The target was interferon alpha-10-like from Orectolobiformes, possibly a single domain of the protein.

Target sequence: MVELAPEQNHTEKWAPEKSGHLGYHGTVQREEVKIRTVLLNMALSCIWRFWVALVSVSGILTLGCEQLAFRNIETRNKLTLMGGKLTLRCLKVTRIPRGPSLIDLTKNFQVEDKLLLIHQALEQINKTFIENLNTAPWDPDRLETFLIQLSEQLTNVKGCVREPVAASRSEEIQQYFGKLRELLERERFSDCAWEIVRSRTMYYLQQIQTITAQIPSNTTG

Starting minibinder: SSFELLDELFDLVFDDIDFFDEFPDEFDNALEAALDAIQDGASDDEVRRLLNEAKSYARRAKRRRR

This is the structural model for those sequences.
């Protein structure tokens, strides 16, 4: 008996006219179950491999300071993918408050104090986006993805410090992000005001990138 | 980084904001290209080249107003 490997996607069904080949009917049902089981196992394996790769790339949240720079890159990437662009038209109609440099503020800090200020800046960024979330102009799924990534980064930085995160705070950073939130309100949460906030957020994430490069990877909390 | 050059771009915009309607299209085009380059992560050299082009157009436009 020749092995059948039909390629028919739209072949007529033969079940009503079969000539008493019950063995073939039972064999076909077993092969369908085996194929479905193999496909389910392959899909689960792919999902598991994807999840393991995501955890490995993102790092486990309590692994200490070696993930700081990598986590910040992920946050920057999600902010970029969120979309939008600050336009020249926006700059012509909207005045942007200038803010402090984190690099300058932290240049003489010990590692622990650099981390505490980074955490404060990230916390302020999170507050600014969360407080008026439903007014933001970007795709809600991409905004959520960014906020989840930002929350994971906050947890990673907190796990890297030895002291409570409330041990060091900068009034200057708090006041600046307050000005950004006031800008949003003054401009009635316009797309331009939100793109200014997004642009200033990227500025601070890039400064954080520079600061994390100054932190030895073998520092443990 | 390129986002530090954003403050320089802001200064250029705000120093000349009352005269924007009098600047040539080339100024706006160069400034917008610099802004896009910053946001797309272009090199600092490319961003500075574009900002210098915008400054050049602004200086020429200002000289014609005397």
């Amino acid at each position: 008996m020749v092995e059948l490997a039909p390629e028919q996607n739209h072949t007529e069904k033969w079940a009503p006219e079969k000539s008493g080949h019950l063995g073939y009917h039972g064999t076909v049902q077993r092969e369908e179950v085996k194929i479905r089981t193999v496909l389910l196992n392959m899909a689960l394996s792919c999902i598991w491999r994807f999840w393991v790769a995501l955890v490995s790339v993102s790092g486990i949240l309590t692994l200490g300071c070696e993930q700081l720079a990598f986590r910040n890159i992920e946050t920057r990437n999600k902010l970029t993918l969120m979309g939008g662009k600050l336009t020249l038209r926006c700059l012509k109609v909207t005045r942007i408050p200038r803010g402090p440099s984190l690099i300058d503020l932290t240049k003489n800090f010990q590692v622990e104090d650099k981390l505490l200020l980074i955490h404060q800046a990230l916390e302020q960024i999170n507050k600014t986006f969360i407080e008026n979330l439903n007014t933001a102009p970007w795709d809600p799924d991409r905004l959520e993805t960014f906020l989840i990534q930002l929350s994971e980064q906050l947890t990673n930085v907190k796990g890297c410090v030895r002291e409570p995160v409330a041990a060091s705070r900068s009034e200057e950073i708090q006041q600046y992000f307050g000005k950004l939130r006031e800008l949003l309100e003054r401009e009635r949460f316009s797309d331009c005001a939100w793109e200014i906030v997004r642009s200033r957020t990227m500025y601070y994430l890039q400064q954080i990138q520079t600061i994390t490069a100054q932190i030895p990877s073998n520092t443990t909390g | 980084s390129s986002f530090e050059l954003l403050d320089e771009l802001f200064d250029l915009v705000f120093d000349d904001i009352d005269f924007f309607d009098e600047f040539p299209d080339e100024f706006d085009n160069a400034l917008e290209a610099a802004l896009d380059a910053i946001q797309d992560g272009a090199s600092d050299d490319e961003v500075r080249r574009l900002l210098n082009e915008a400054k050049s157009y602004a200086r020429r436009a200002k000289r014609r107003r005397r």

All structures and outcomes here were computed, and none was measured experimentally.

Round 1 changed the binder's aspartate 7 to glutamate, glutamate 32 to leucine and glutamine 39 to leucine, and the variant ranked far lower. Asp7 had formed salt bridges with the target's Arg98 and Arg200, Glu32 had rested against its Leu88, and Gln39 had hydrogen bonded to its Leu86 backbone. Leucine cannot make that side-chain bond, but with no reliable pose the cause remained uncertain.

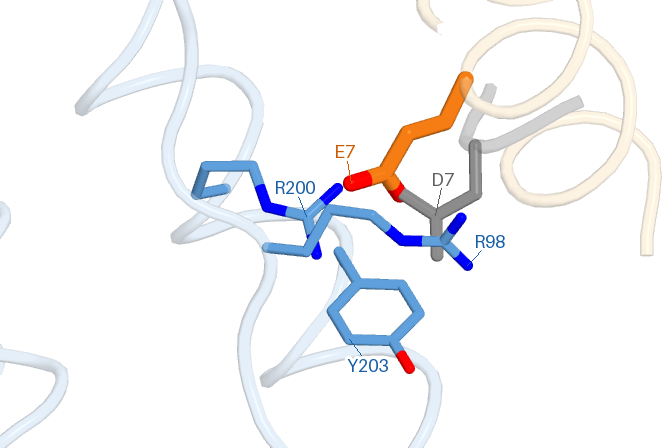
Aspartate 7 to glutamate, overlaid on the earlier pose, with the old side chain gray, the new one orange and target Arg98, Arg200 and Tyr203 blue. Each close-up shows one of several predicted models, with close polar atoms joined by dashes; only those that persist from model to model count as bonds in the text.

In round 2, aspartate 11 to alanine and aspartate 28 to isoleucine were predicted to destabilize the complex greatly. Both removed salt bridges, from Asp11 to the target's Arg98 and from Asp28 to its Lys92. Ile28 only grazed target Leu88, where the aspartate had packed. The binder's Asp21 picked up Lys92, apparently without making up for the lost charge pairs.

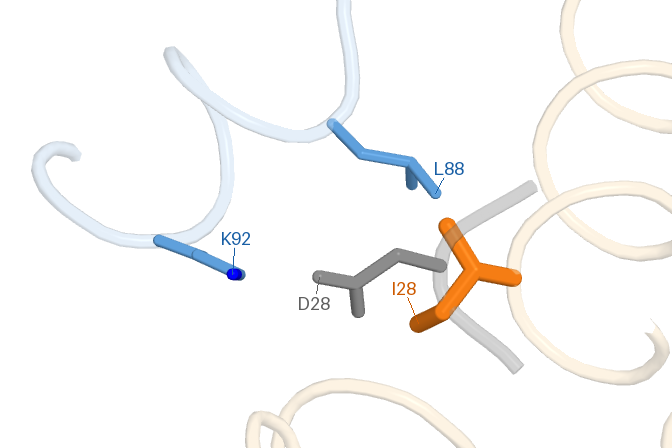
Aspartate 28 to isoleucine, with target Leu88 and Lys92.

Round 3 paired glutamate 32 to isoleucine with aspartate 36 to glutamate, and ranked far below the parent sequence. No dependable pose emerged. Glu32 had lain against the target's Leu88, whereas Asp36 had hardly reached its Lys85. As in round 1, a hydrophobic residue at binder position 32 brought no evident benefit, despite the neighboring target leucine.

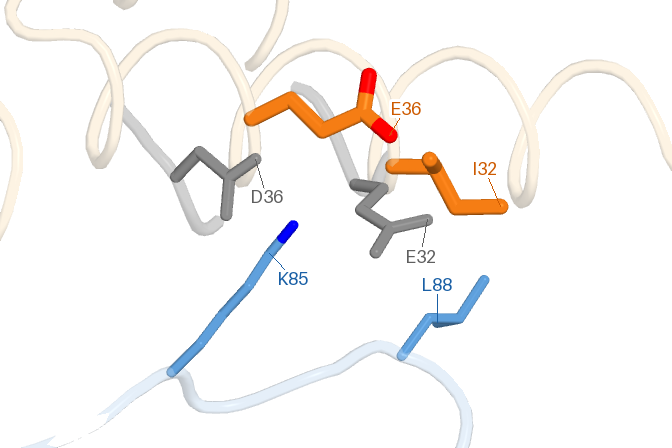
Glutamate 32 to isoleucine and aspartate 36 to glutamate, with target Lys85 and Leu88.

Round 4 combined phenylalanine 3 to leucine, phenylalanine 20 to alanine and glutamate 32 to aspartate. It also ranked much lower and could not be placed reliably. Phe3 had covered the target's Met202, Tyr203 and Gln206, Phe20 its Lys92, and Glu32 its Leu88. All three replacements were smaller, so lost packing was a plausible explanation.

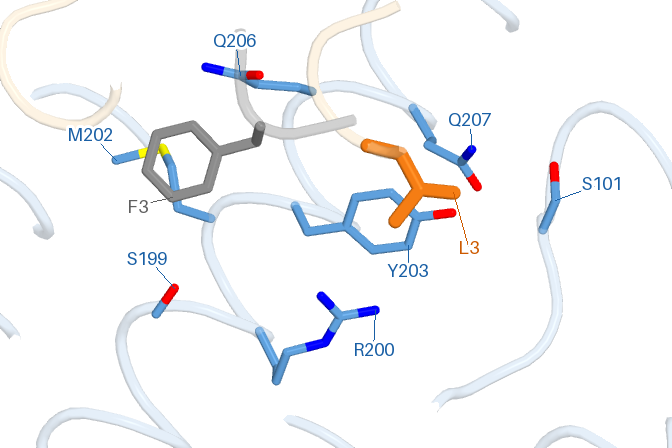
Phenylalanine 3 to leucine, overlaid on the earlier pose, near target Met202, Tyr203 and Gln206.

For round 5, phenylalanine 3 to tyrosine and phenylalanine 10 to methionine were predicted to stabilize the complex. Tyr3, on the binder's first helix, kept the ring's contacts with target Met202, Tyr203 and Gln206. Met10 retained target Leu91 but gave up Ile96 and Arg200. The pose shifted, and binder Glu4 now packed against and hydrogen bonded to target Tyr203. Flexible methionine may have let the helix settle differently, although neither substitution was tested alone. This became the parent sequence.

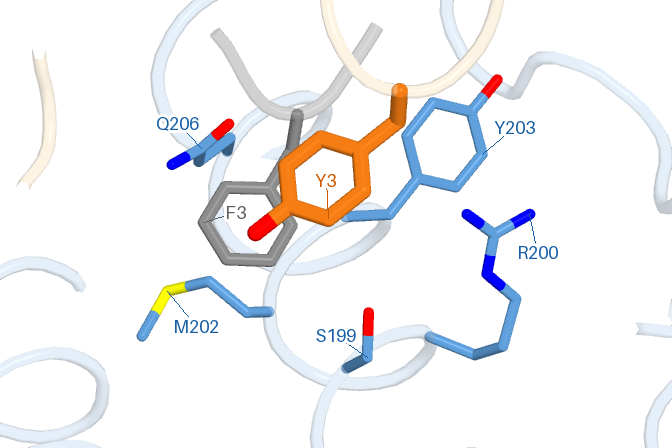
Phenylalanine 3 to tyrosine, near target Met202, Tyr203 and Gln206.

Round 6, isoleucine 17 to leucine with arginine 63 to glutamate, left the ranking essentially unchanged. Neither position made a lasting contact with the target before or after, which probably explained why even a charge reversal on the binder's third helix was tolerated. The substitutions were not kept.

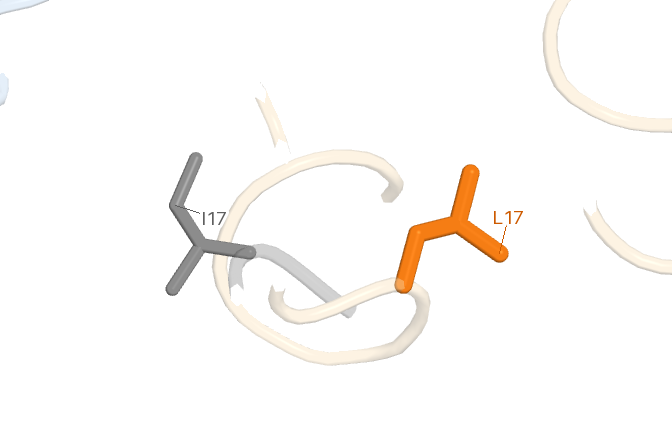
Isoleucine 17 to leucine, with the old binder overlaid on the new pose and no target residue close enough to draw.

In round 7, glutamate 4 to tyrosine and leucine 35 to tryptophan ranked far lower, with no trustworthy pose. Glu4 had engaged the target's Tyr203, while Leu35, on the binder's second helix, had nestled against target Leu86, Thr87 and Leu91. Tryptophan may have been too bulky for that patch, though its effect could not be separated from that of Tyr4.

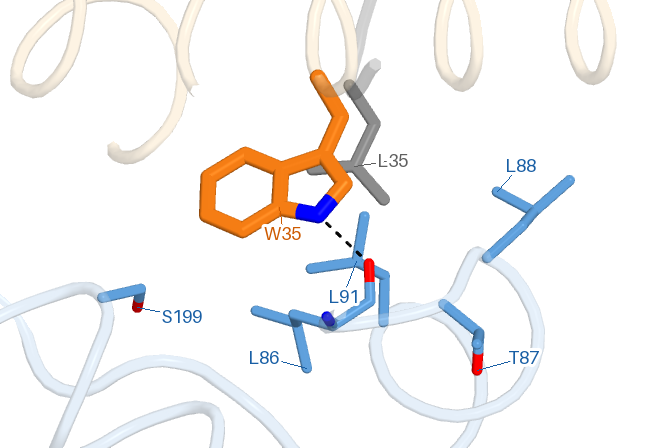
Leucine 35 to tryptophan, near target Leu86, Thr87, Leu88 and Leu91.

Round 8 introduced glutamate 4 to proline and aspartate 21 to lysine, which were predicted to be strongly destabilizing. Position 21, in a loop, had no persistent contact either way, but Pro4 lost the target's Tyr203. As the pose moved, binder Tyr3 left target Met202 and Tyr203, and binder Asp7 lost its bridge to target Arg200. New hydrogen bonds from binder Ser2 to the target backbone did not appear to compensate. Proline, which lacks an amide hydrogen, may have disturbed the start of the helix.

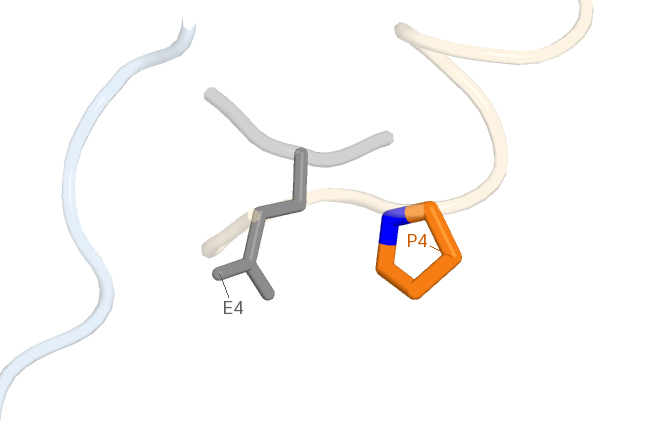
Glutamate 4 to proline, with the old binder overlaid on the new pose and no target residue within drawing range.

With methionine 10 to phenylalanine, aspartate 28 to asparagine and leucine 35 to isoleucine, round 9 fell far down the ranking. In the shifted pose, Phe10 made no stable contact, and neutral Asn28 lost both the target's Leu88 and the salt bridge to its Lys92. Ile35 still met target Leu86 and Leu91, trading Thr87 for Leu88. Since the starting design had accommodated Phe10, the missing charge or altered branching seemed likelier to explain so large a drop.

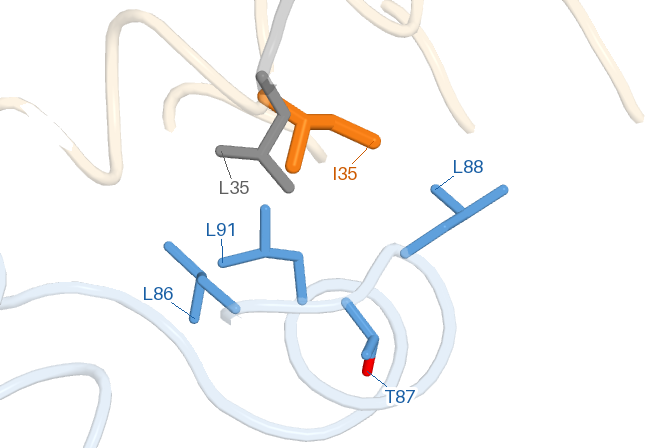
Leucine 35 to isoleucine, with target Leu86, Thr87, Leu88 and Leu91.

Round 10 changed tyrosine 3 to alanine, glutamate 4 to valine and aspartate 7 to glutamine, and ranked much lower. The pose shifted, with Ala3 keeping only a backbone hydrogen bond to the target's Gln206 and Val4 losing its Tyr203. Gln7 still lay against target Arg98 but offered Arg200 a neutral hydrogen bond in place of a salt bridge. Ring packing and charge pairing had gone together, so either could have mattered.

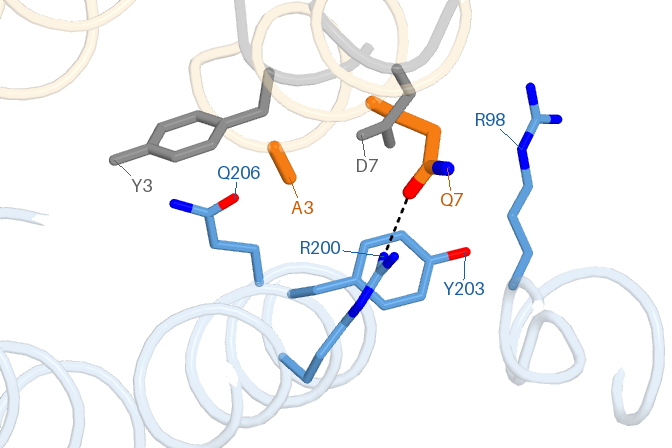
Tyrosine 3 to alanine and aspartate 7 to glutamine, with the old binder overlaid on the new pose, near target Arg98, Arg200, Tyr203 and Gln206.

A large destabilization was predicted for round 11, tyrosine 3 to leucine plus aspartate 11 to threonine. Leu3 held the target's Tyr203 but not Met202 or Gln206, and binder Glu4 lost its contacts. Asp11 had bridged target Arg95 and Arg98, whereas uncharged Thr11 merely brushed Arg98. Together with round 2, this suggested that the arginines favored an acidic partner.

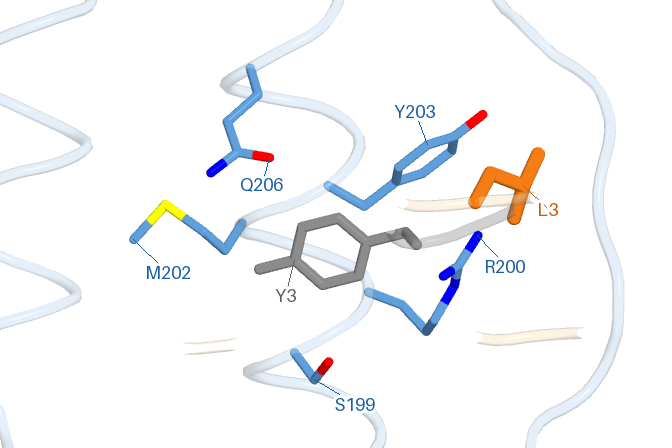
Tyrosine 3 to leucine, near target Met202, Tyr203 and Gln206.

Round 12, glutamate 4 to phenylalanine with isoleucine 17 to valine, ranked about level with the parent sequence, which was retained. Phe4 packed on the target's Tyr203 without the hydrogen bond, Val17 stayed out of contact, and binder Met10 gained target Ile96. The Glu4 hydrogen bond therefore looked dispensable.

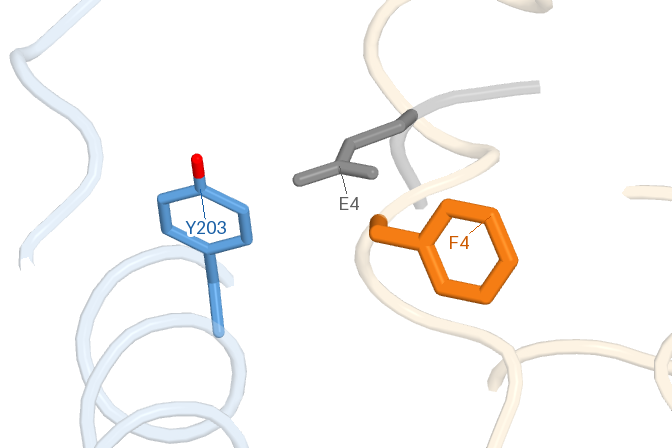
Glutamate 4 to phenylalanine beside target Tyr203, with the old binder overlaid on the new pose.

In round 13, serine 1 to phenylalanine, tyrosine 3 to histidine and aspartate 15 to glutamate made little predicted difference and were not carried forward. Positions 1 and 15 had at most glancing contacts. His3 packed only against the target's Tyr203, and binder Glu4 disengaged, much as with Leu3. New packing from binder Met10 onto target Ile96, and from binder Val13 and Ile17 onto target Lys92, may have offset those losses.

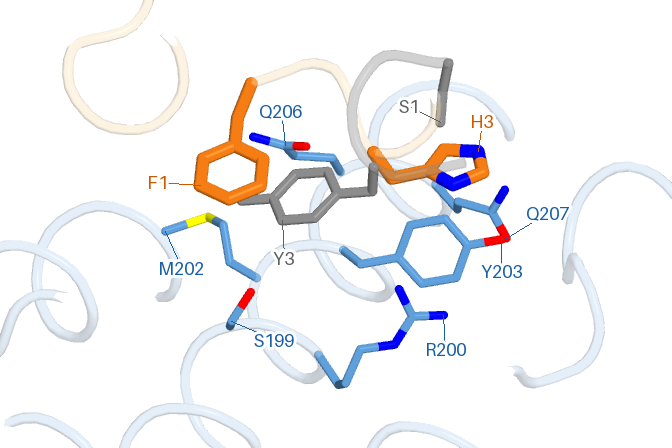
Tyrosine 3 to histidine and serine 1 to phenylalanine, near target Ser199, Met202, Tyr203 and Gln206.

Round 14 brought aspartate 7 to glutamate and leucine 35 to phenylalanine, and ranked far lower. No credible pose remained to show what became of Asp7's bridge to the target's Arg200 or Leu35's fit against its Leu86, Thr87 and Leu91. Both replacements were larger, and rounds 1 and 7 had fared similarly, hinting at limited room at one or both sites.

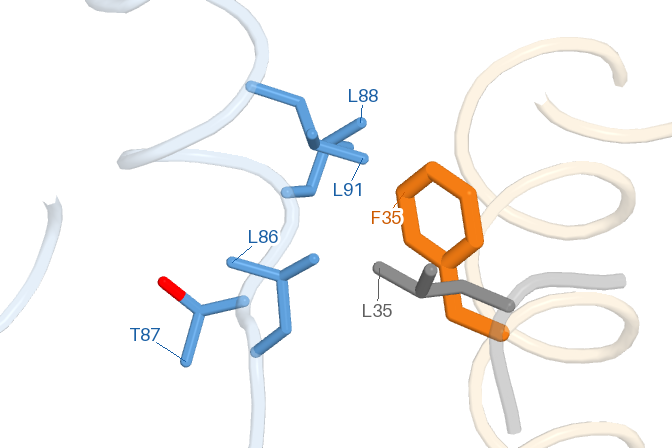
Leucine 35 to phenylalanine, with target Leu86, Thr87, Leu88 and Leu91.

Round 15 changed phenylalanine 14 to tryptophan, isoleucine 17 to leucine and aspartate 44 to alanine, and ranked higher. Phe14 had packed only against the target's Arg95. Trp14 spread across its Val93, Thr94 and Arg95 and hydrogen bonded to its Leu91 backbone, something the indole NH permits and phenylalanine does not. Leu17 reached target Lys92, while position 44 remained out of contact. Binder Ser1 and Leu6 also gained packing on target Gln206 and Ile96, respectively. Tryptophan was a plausible contributor, since Leu17 had shown no benefit in round 6, but it was not isolated. All three substitutions entered the parent sequence.

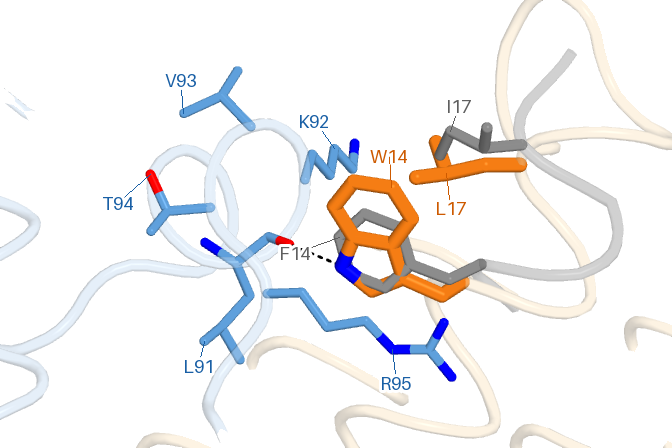
Phenylalanine 14 to tryptophan and isoleucine 17 to leucine, along target Leu91 through Arg95.

For round 16, tyrosine 3 to glutamine, leucine 6 to serine and glutamine 39 to tryptophan were predicted to destabilize the complex severely. Gln3 only skimmed the target helix where Tyr3 had covered Ser199, Met202, Tyr203 and Gln206. Small, polar Ser6 lost the target's hydrophobic Ile96, and Trp39 lost both the packing and the backbone hydrogen bond at target Leu86. The damage was probably spread over several sites.

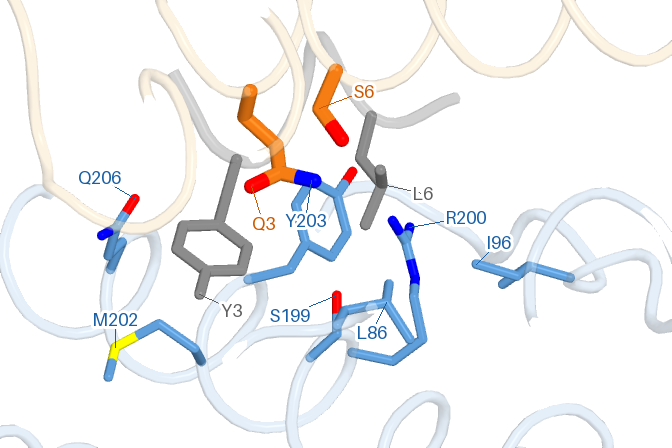
Tyrosine 3 to glutamine and leucine 6 to serine, near target Ile96, Arg200, Tyr203 and Gln206.

Round 17 combined aspartate 7 to methionine, tryptophan 14 to serine and aspartate 28 to glycine, and ranked lower. Met7 packed against the target's Ile96, Arg98 and Arg200 but could not form a salt bridge. Ser14 scarcely reached target Arg95, and Gly28 gave up the bridge to target Lys92. Methionine's packing may have cushioned the losses, but the contacts did not fully explain why this drop was milder than many others.

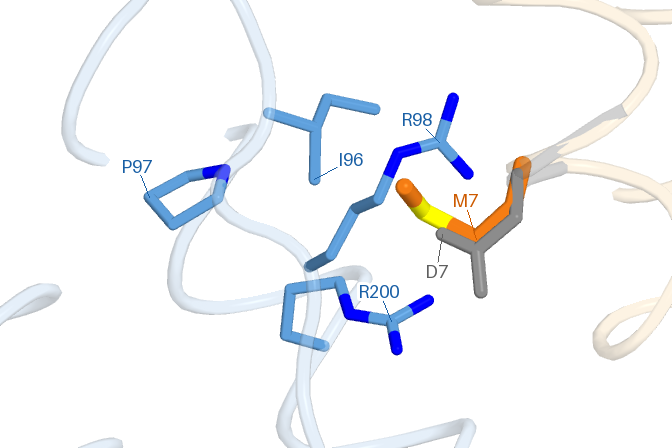
Aspartate 7 to methionine, with target Ile96, Pro97, Arg98 and Arg200.

In round 18, serine 1 to glutamine and tyrosine 3 to leucine were predicted to destabilize the complex. Gln1 lost serine's hydrogen bond and packing with the target's Gln206. Leu3 retained only Tyr203 of the target residues under the former ring, and binder Glu4 lost its packing there. Reduced coverage of this target helix was a likely cause.

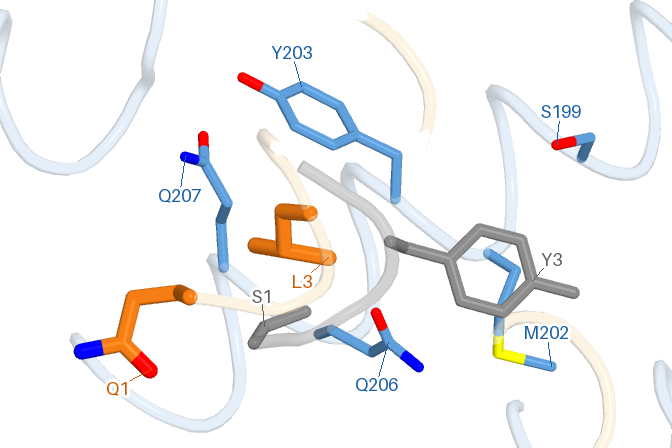
Serine 1 to glutamine and tyrosine 3 to leucine, near target Ser199, Met202, Tyr203 and Gln206.

The best design came from round 15. It carried Tyr3, Met10, Trp14, Leu17 and Ala44, ranked far above the start and had a confidently predicted interface.

Final sequence: SSYELLDELMDLVWDDLDFFDEFPDEFDNALEAALDAIQDGASADEVRRLLNEAKSYARRAKRRRR

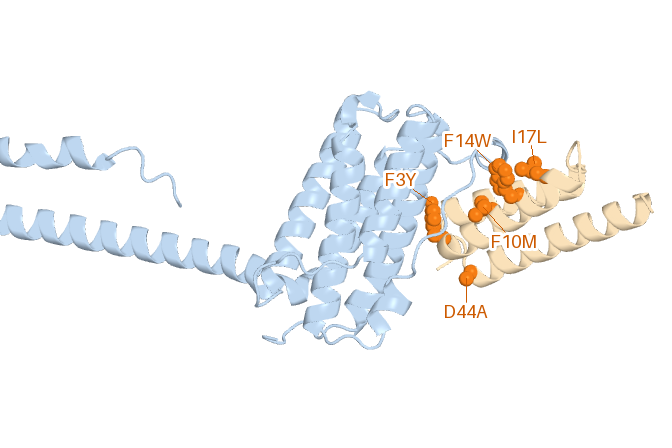
The final complex, with the target pale blue, the binder pale orange and the side chains that differ from the start as orange spheres.

Overall, the predictions favored a binder that combined acidic side chains with closely fitted packing, although every round mixed substitutions. The preferred charges were Asp7 facing the target's Arg200, Asp11 facing its Arg95 and Arg98, and Asp28 facing its Lys92. Position 3 favored a ring, with tyrosine covering target Ser199, Met202, Tyr203 and Gln206 and histidine tolerated in one combination. The best design also set hydrophobic Leu6 and Met10 against target Ile96, Trp14 along target Leu91 through Arg95, and Leu17 against target Lys92. On the binder's second helix, the predictions favored keeping Glu32 beside target Leu88, Leu35 in the patch around target Leu86 and Leu91, and Gln39 as a hydrogen bond donor to the target's Leu86 backbone.

They argued against neutralizing those three aspartates, lengthening Asp7, replacing Glu32 or Gln39, or putting aromatic bulk at position 35. Non-aromatic residues at position 3, proline at position 4 and serine at position 6 or 14 likewise appeared only in lower-ranked designs.